Target, a bacterial cyclic nucleotide-binding domain-containing protein: MVFFELFAHNPTIIRVAAGQALFSEGEEGHMMFVLSTGTADVLVAGHVVETLQHGSIVGEVGIVLPGPRSASVVAQSDCEFVAVDEKRFQFLVQQTPFFATQVMRVMAERLRRINQRLLPANAV

Starting minibinder: EEEEEEEEEKKEDRKQFKKYEKETLKGLKKLKKKAKGNPDYVKLVKDYAKQFKYLVKAYKKNVKAQ

Structure prediction before any mutation:
Amino acid sequence: MVFFELFAHNPTIIRVAAGQALFSEGEEGHMMFVLSTGTADVLVAGHVVETLQHGSIVGEVGIVLPGPRSASVVAQSDCEFVAVDEKRFQFLVQQTPFFATQVMRVMAERLRRINQRLLPANAV
Amino acid sequence: EEEEEEEEEKKEDRKQFKKYEKETLKGLKKLKKKAKGNPDYVKLVKDYAKQFKYLVKAYKKNVKAQ
Repeated sequence: MVFFELFAHNPTIIRVAAGQALFSEGEEGHMMFVLSTGTADVLVAGHVVETLQHGSIVGEVGIVLPGPRSASVVAQSDCEFVAVDEKRFQFLVQQTPFFATQVMRVMAERLRRINQRLLPANAV
Repeated sequence: EEEEEEEEEKKEDRKQFKKYEKETLKGLKKLKKKAKGNPDYVKLVKDYAKQFKYLVKAYKKNVKAQ
């Protein structure tokens, strides 16, 4: 079963039009989102660090640290996101350790991409 | 046989978690060094470090409950 289908039970859908932000860096937030439809960019300090596809996770830091967002997420096309609150997140972690492993994978890969962008710019 | 297959899946998951845990910690340490003097990246490292600690704690709790 694909990772995305874990979020399909009783989903809360957030629609974001192309060019609009799901959330912006510095904005207060506490929910995680899973991209269901469309494509979107993740920006840190004004730099695109990732382009999101179907099933991609964003805002996961807000689950453990409600407060100012550390990144912006901007829709490239009209998007739909599944919103996941802390209670739903904790339930999924308790249900299966595989969920925590997948979130750790996302974090590792995202940090790798961020570091790659800094390395070429800083090396000069 | 079914019990043996379940045990192998748990071993593989623990291996994958440790792999990504190690990679995440390495990425955080690298970014922390580069982030000195840049408050945007200092905040990013701090936020991800908190999430990292949460995930490690949650995973260990689930493993103990098995």

All structures and outcomes here are predictions, with no binding measurements behind them.

## Trial 1

In the binder's first helix, Tyr20 rests against target Met104 and Arg105, and Glu21 grazes Met104. In its second helix, Asp47 meets target Leu65. What does Y20L/E21R/D47Y do?

Result: The variant underperforms in silico, so the starting design remains the parent, the design that receives the next edits. Leu20 and Arg21 keep the same partners, but Tyr47 leaves target Leu65 and only skims Val61 and Ser70. Poorer packing may be responsible, though no single edit can be blamed.

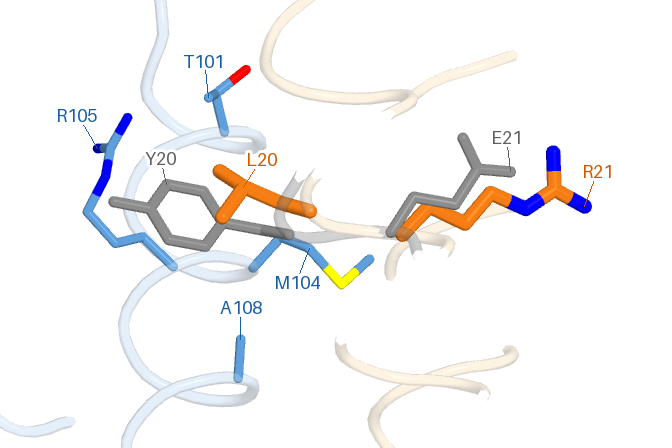
Y20L/E21R beside target Thr101, Met104, Arg105 and Ala108, with old side chains gray, new ones orange and target residues blue. The close-ups each come from a single predicted structure, whose polar contacts are dashed; the discussion ignores those that don't recur across predictions.

## Trial 2

Binder Asp13 hydrogen-bonds to target Thr101, Asp47 touches target Leu65, and Tyr59, in the second helix, covers target Pro97 and Ala100. How does D13A/D47N/Y59R fare?

Result: The combination is predicted to be tolerated, and the parent stays. Ala13 meets target Pro97 and Phe98 while bonding to Thr101 through its backbone. Asn47 shifts to target Val61, and Arg59 hardly reaches target Val93. Gains around position 13 may offset the lost tyrosine packing.

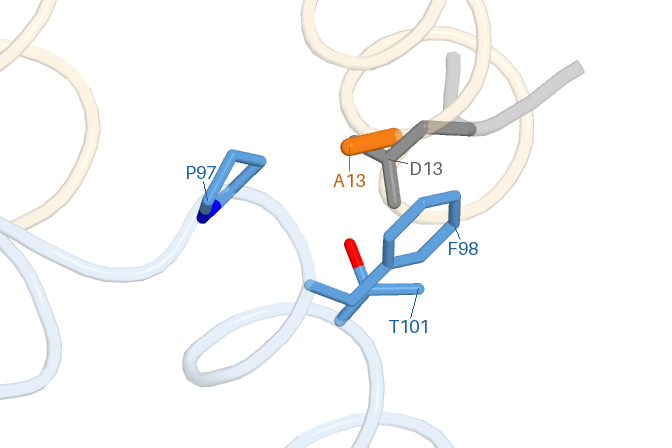
D13A with target Pro97, Phe98 and Thr101.

## Trial 3

Along the binder's first helix, Asp13 bonds to target Thr101, Tyr20 lies against target Met104 and Arg105, and Lys30 brushes target Asn115. What follows from D13P/Y20W/K30T?

Result: These edits are predicted to be severely damaging and are dropped. The variant cannot be placed reliably on the target, so its contacts are unknown. Proline, lacking a backbone amide hydrogen, could disrupt the helix, and tryptophan could crowd the interface.

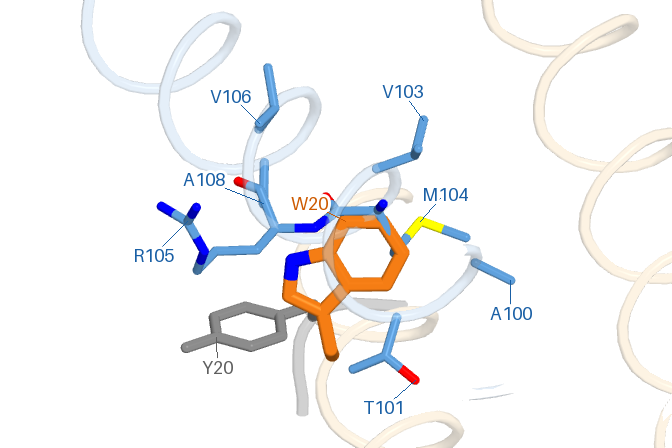
Y20W overlaid on the parent's pose, near target Thr101, Met104, Arg105 and Ala108.

## Trial 4

The ring of binder Tyr59 sits against target Pro97 and Ala100. What happens with Y59I alone?

Result: Isoleucine is predicted to destabilize the complex, so tyrosine stays. Ile59 contacts target Val93, Ala100 and Met104 but gives up Pro97, while binder Thr24 loses its packing against target Met104 and Met107. Hydrophobicity alone seems insufficient here, perhaps because a flat ring suits the proline surface better.

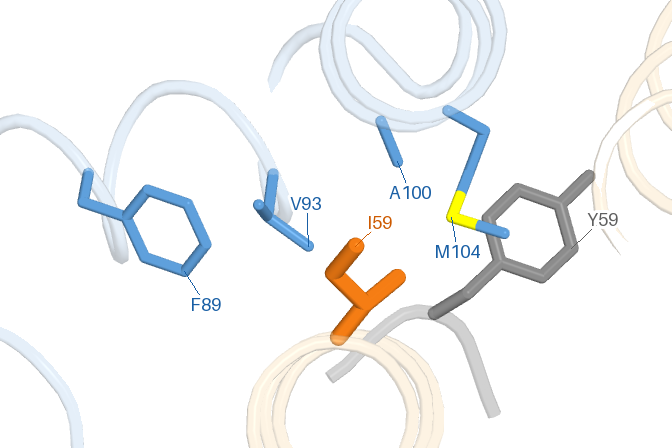
Y59I with the parent overlaid on the new pose, among target Phe89, Val93, Ala100 and Met104.

## Trial 5

Binder Asp47 touches target Leu65. Does D47E, which lengthens the side chain and keeps its charge, make a difference?

Result: The variant matches the parent in silico and is not kept. Glu47 reaches target Val61 as well as Leu65, but the salt bridge from binder Glu23 to target Arg112 disappears. The two changes may cancel.

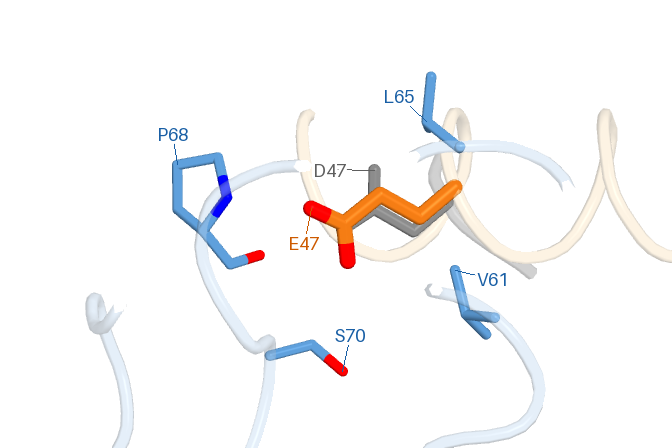
D47E near target Val61, Leu65, Pro68 and Ser70.

## Trial 6

Midway along the binder's second helix, Gln51 hydrogen-bonds to the backbone of target Glu60 and presses against Glu60, Val61 and Met107. What does Q51L bring?

Result: The edit is predicted to be advantageous, and this variant becomes the parent. Leu51 gives up the hydrogen bond and nestles against target Glu60, Val64 and Met107. Binder Thr24 also gains a bond to the backbone of target Met104. The largely nonpolar patch probably suits leucine better than an amide, which is costly to remove from water.

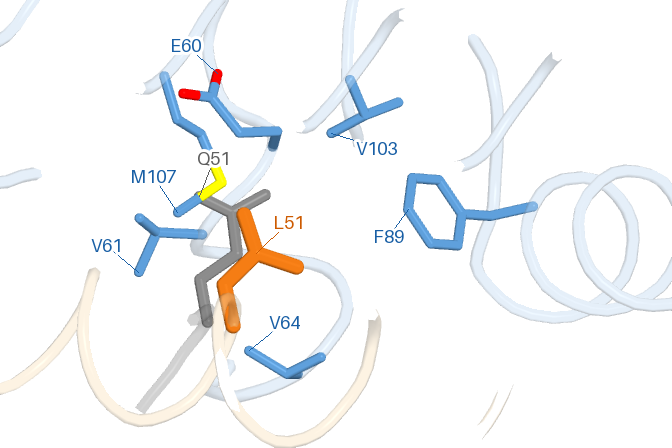
Q51L among target Glu60, Val61, Val64 and Met107.

## Trial 7

Next door, binder Phe52 leans on target Met104. What comes of adding a hydroxyl with F52Y?

Result: Tyrosine is predicted to be tolerated, leaving the parent in place. Tyr52 still meets target Met104, which suggests that the shared ring does the work.

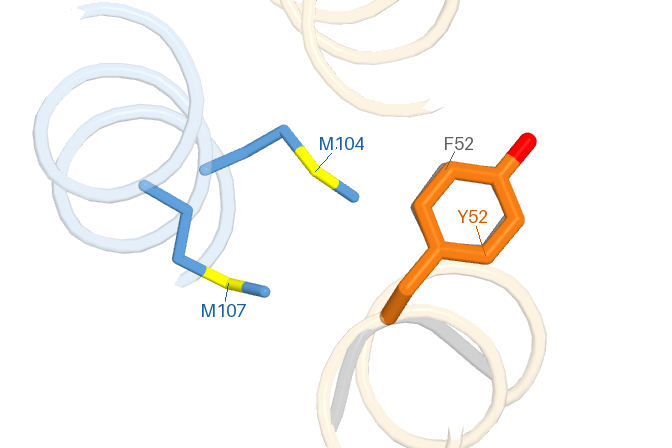
F52Y beside target Met104 and Met107.

## Trial 8

Binder Tyr20 contacts target Met104 and Arg105, Leu28 meets target Leu111, and Leu51 fits against target Glu60, Val64 and Met107. How does Y20E/L28V/L51R compare with the parent?

Result: It underperforms by a wide margin in silico and is discarded. No dependable arrangement of the complex emerges. Placing two charges against largely nonpolar surface while shortening a leucine is a plausible cause, but the effects cannot be separated.

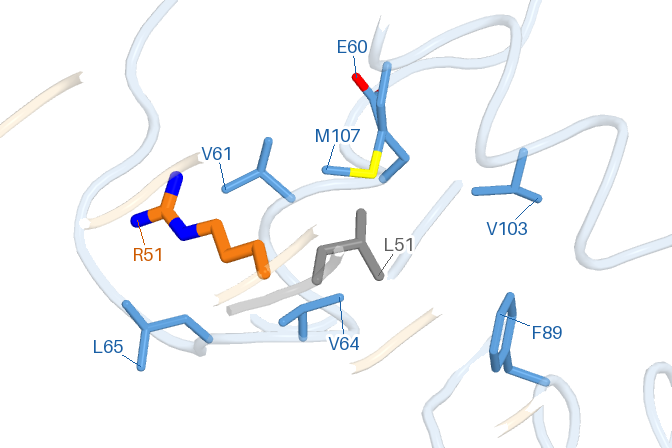
L51R with target Glu60, Val61, Val64 and Met107.

## Trial 9

Binder Thr24 bonds to the backbone of target Met104 and Ala108, touching both and Met107. Binder Leu51 adjoins target Glu60, Val64 and Met107. What is the effect of T24I/L51Q?

Result: The pair is predicted to destabilize the complex and is set aside. Both positions keep their packing partners, but Ile24 has no hydroxyl for hydrogen bonding. Undoing Q51L probably explains at least part of the decline, leaving the cost of T24I uncertain.

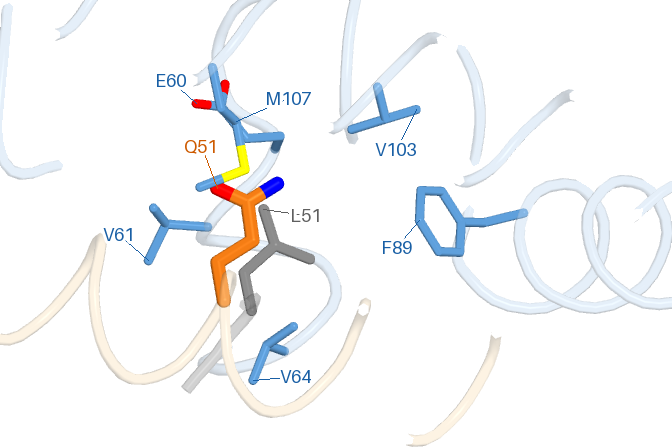
L51Q among target Glu60, Val61, Val64 and Met107.

## Trial 10

In the binder's first helix, Gly27 bonds through its backbone to target Asn115. What does a small side chain do in G27S?

Result: Predicted performance is about level, and the parent keeps glycine. Ser27 preserves the bond and adds contact with target Leu111, while binder Thr24 loses its bond to target Met104. There appears to be room for serine, with no net benefit.

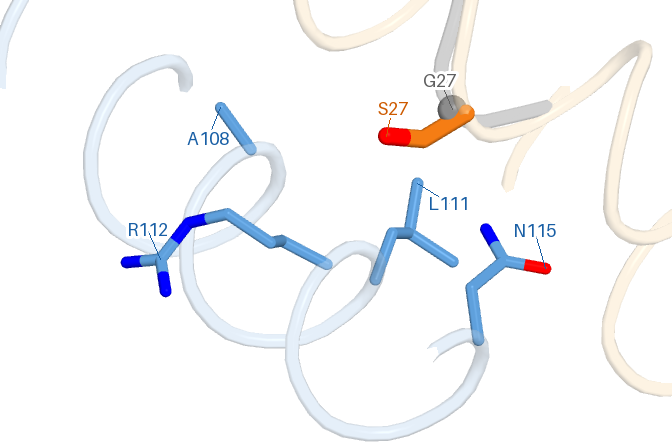
G27S near target Ala108, Leu111, Arg112 and Asn115.

## Trial 11

Binder Leu31 touches target Ile114 and makes a backbone bond to Asn115. On the binder's other helix, Tyr54 lies against target Val64 and Phe89. Where does L31T/Y54L lead?

Result: The pair is predicted to be tolerated but is not carried forward. Thr31 trades the Ile114 contact for another bond to target Asn115, while Leu54 only grazes its surroundings. The added bond may compensate for the lost packing.

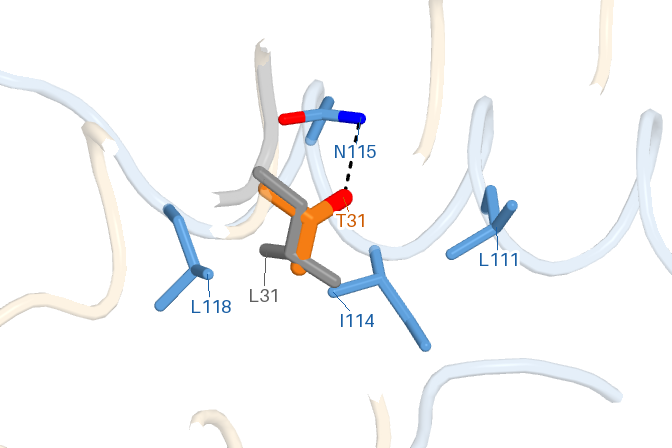
L31T with target Leu111, Ile114, Asn115 and Leu118.

## Trial 12

Late in the binder's first helix, Lys34 only brushes target Asn115 and Leu118. Late in the second, Asn62 bonds to the backbone of target Val93 and touches Gln94. How does K34L/N62A fare?

Result: This variant outperforms the parent in silico and replaces it. Leu34 settles against target Asn115, Leu118 and Leu119, and Ala62 against target Val93 and Pro97. Nonpolar side chains seem to suit both ends of the interface, although either edit could supply most of the gain.

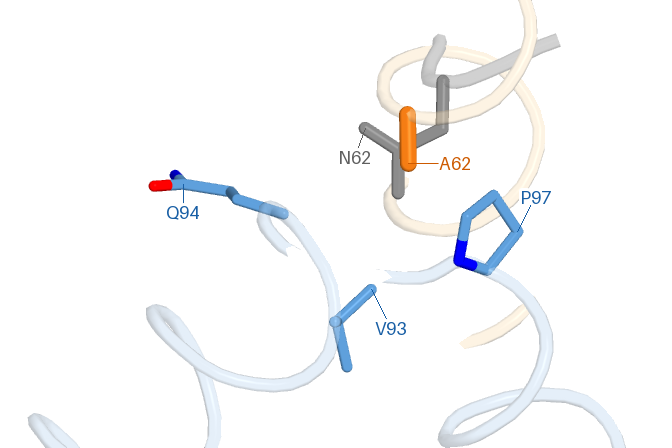
N62A beside target Val93, Gln94 and Pro97.

## Trial 13

In the binder's second helix, Tyr48 hydrogen-bonds to target Glu60 and Arg110 and contacts Glu60, Val61, Met107 and Leu111. Binder Tyr59 covers target Pro97 and Ala100. What happens with Y48F/Y59Q?

Result: The combination is predicted to be damaging, and both tyrosines stay. Phe48 retains much of the packing but neither hydrogen bond, and Gln59 scarcely reaches target Ala100. Either loss could matter.

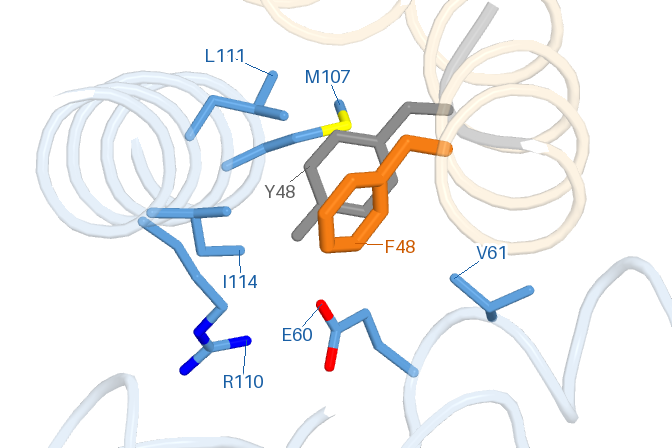
Y48F among target Glu60, Val61, Met107, Arg110 and Leu111.

## Trial 14

Binder Tyr48 bonds to target Glu60 and Arg110, while Tyr54 rests on target Val64 and Phe89 and now bonds to Gln90. What about Y48F/Y54S?

Result: In silico the variant underperforms, so the parent stands. Phe48 contacts target Val61, Met107 and Leu111 without the hydrogen bonds, and Ser54 merely skims target Val64. Two setbacks sharing Y48F suggest that its hydroxyl matters, but each also removes another aromatic ring.

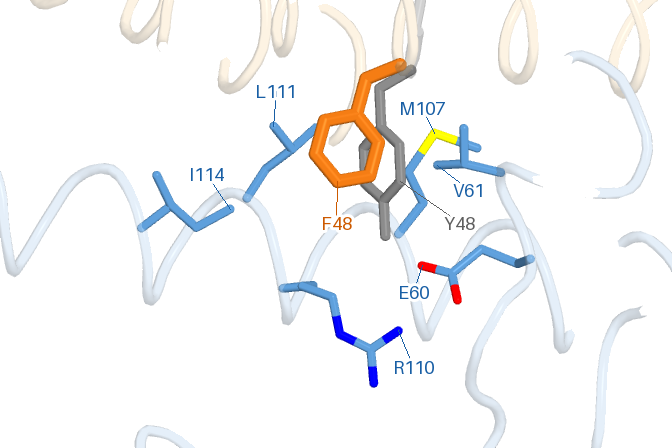
Y48F with target Glu60, Met107, Arg110 and Ile114.

## Trial 15

Ala58, in the binder's second helix, makes only glancing contact with target Val93. What does A58E change?

Result: Glutamate is predicted to be tolerated, and the parent is unchanged. Glu58 approaches target Gln90, Val93 and Gln94, apparently too loosely to contribute.

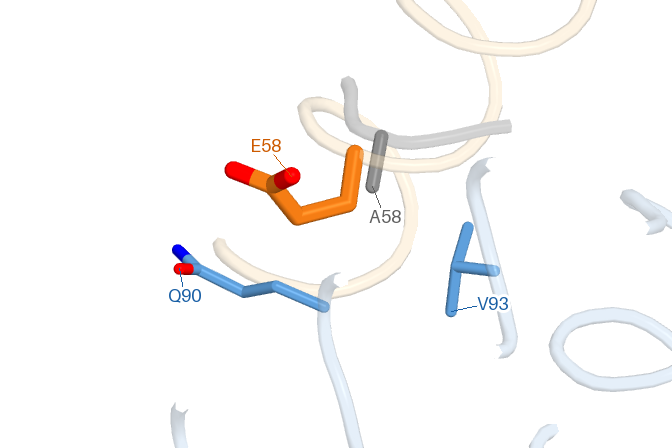
A58E near target Gln90 and Val93.

## Trial 16

Binder Ala35, near the end of the first helix, has no steady target contact. Asp47 now touches target Val61 and Leu65, and Ala58 grazes target Val93. What follows from A35G/D47E/A58E?

Result: Together the edits are predicted to stabilize the complex, and all three enter the parent. Gly35 brushes target Leu118, Glu47 keeps the same partners, and Glu58 hydrogen-bonds to target Gln90. Binder Tyr54 switches its bond from that glutamine to target Glu86, and binder Lys50 reaches target Val64. D47E and A58E were each neutral alone, so the gain may come from A35G or from the combination.

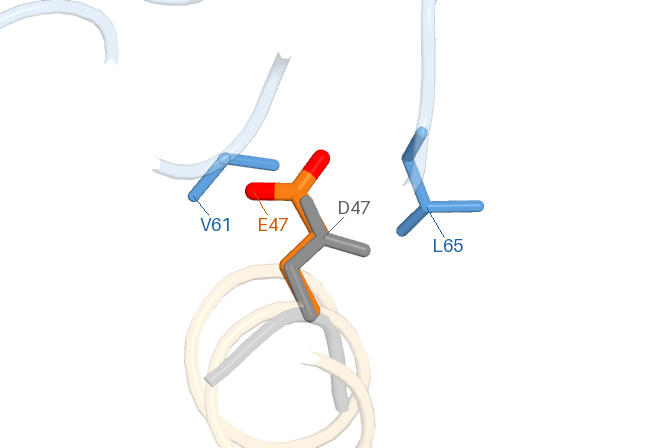
D47E beside target Val61 and Leu65.

## Trial 17

Binder Gly27 bonds to target Asn115, Leu34 contacts target Asn115, Leu118 and Leu119, and Leu44, in the second helix, skims target Ile114. How does G27I/L34I/L44Y compare?

Result: It underperforms in silico and is dropped. Ile27 meets target Leu111 and Arg112, and Tyr44 rests on target Ile114, but Ile34 retains only target Leu118. The backbones at binder positions 27 and 31 both lose their bonds to target Asn115, possibly because the added bulk displaces the first helix.

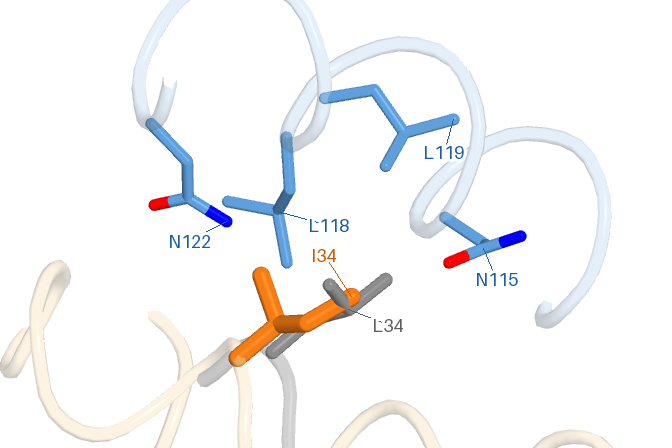
L34I with target Asn115, Leu118, Leu119 and Asn122.

## Trial 18

Binder Phe52 still leans on target Met104. What does F52Y do in the present parent?

Result: It is again predicted to be tolerated and is not adopted. Tyr52 keeps the same contact, and its hydroxyl seems to add little.

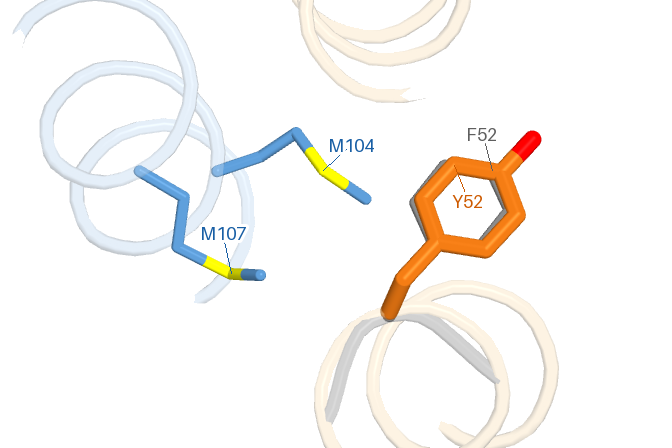
F52Y next to target Met104 and Met107.

## Which design comes out ahead?

The best design carries K34L/A35G/D47E/Q51L/A58E/N62A and far outperforms the start in silico, with a confidently modelled interface.

Final sequence: EEEEEEEEEKKEDRKQFKKYEKETLKGLKKLKKLGKGNPDYVKLVKEYAKLFKYLVKEYKKAVKAQ

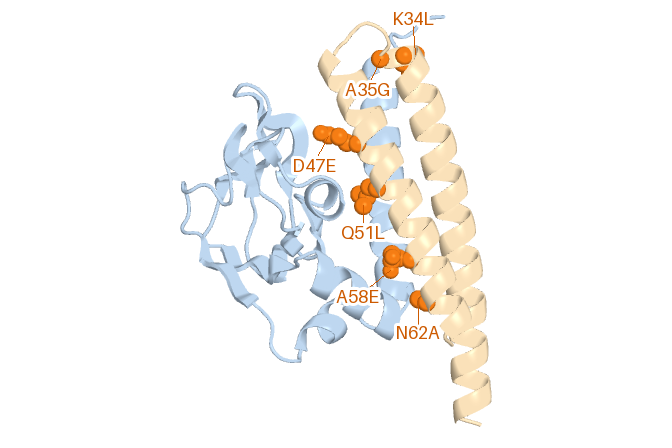
The whole final complex, with the target pale blue, the binder pale orange and side chains that differ from the start as orange spheres.

## What does this target want from a binder?

The predictions favor two helices presenting a largely nonpolar face. At its center, binder Phe17, Tyr20, Thr24, Phe52 and Leu55 surround target Met104, and Leu28 meets target Leu111. The clearest single preference is for leucine over glutamine at binder position 51, against target Val64 and Met107. Position 52 accepts either phenylalanine or tyrosine.

At the ends, the predictions favor the pairing of binder Leu34, against target Leu118 and Leu119, with a small Ala62, against target Val93 and Pro97. Binder Tyr59 also covers that proline and fares better than isoleucine.

Modelled hydrogen bonds supplement this packing: binder Thr24 to the target backbone, Tyr48 to target Glu60, Tyr54 to target Glu86, Glu58 to target Gln90, and the backbones of Gly27 and Leu31 to target Asn115. Glutamates at binder positions 47 and 58 feature in a gain only together and alongside Gly35.

The predictions argue against combinations that put proline at binder position 13, charges at 20 and 51, or bulk at 27, and against those that replace Tyr20 or remove the Tyr48 hydroxyl. Each of these warnings comes from edits made together, so none establishes the cost of one substitution.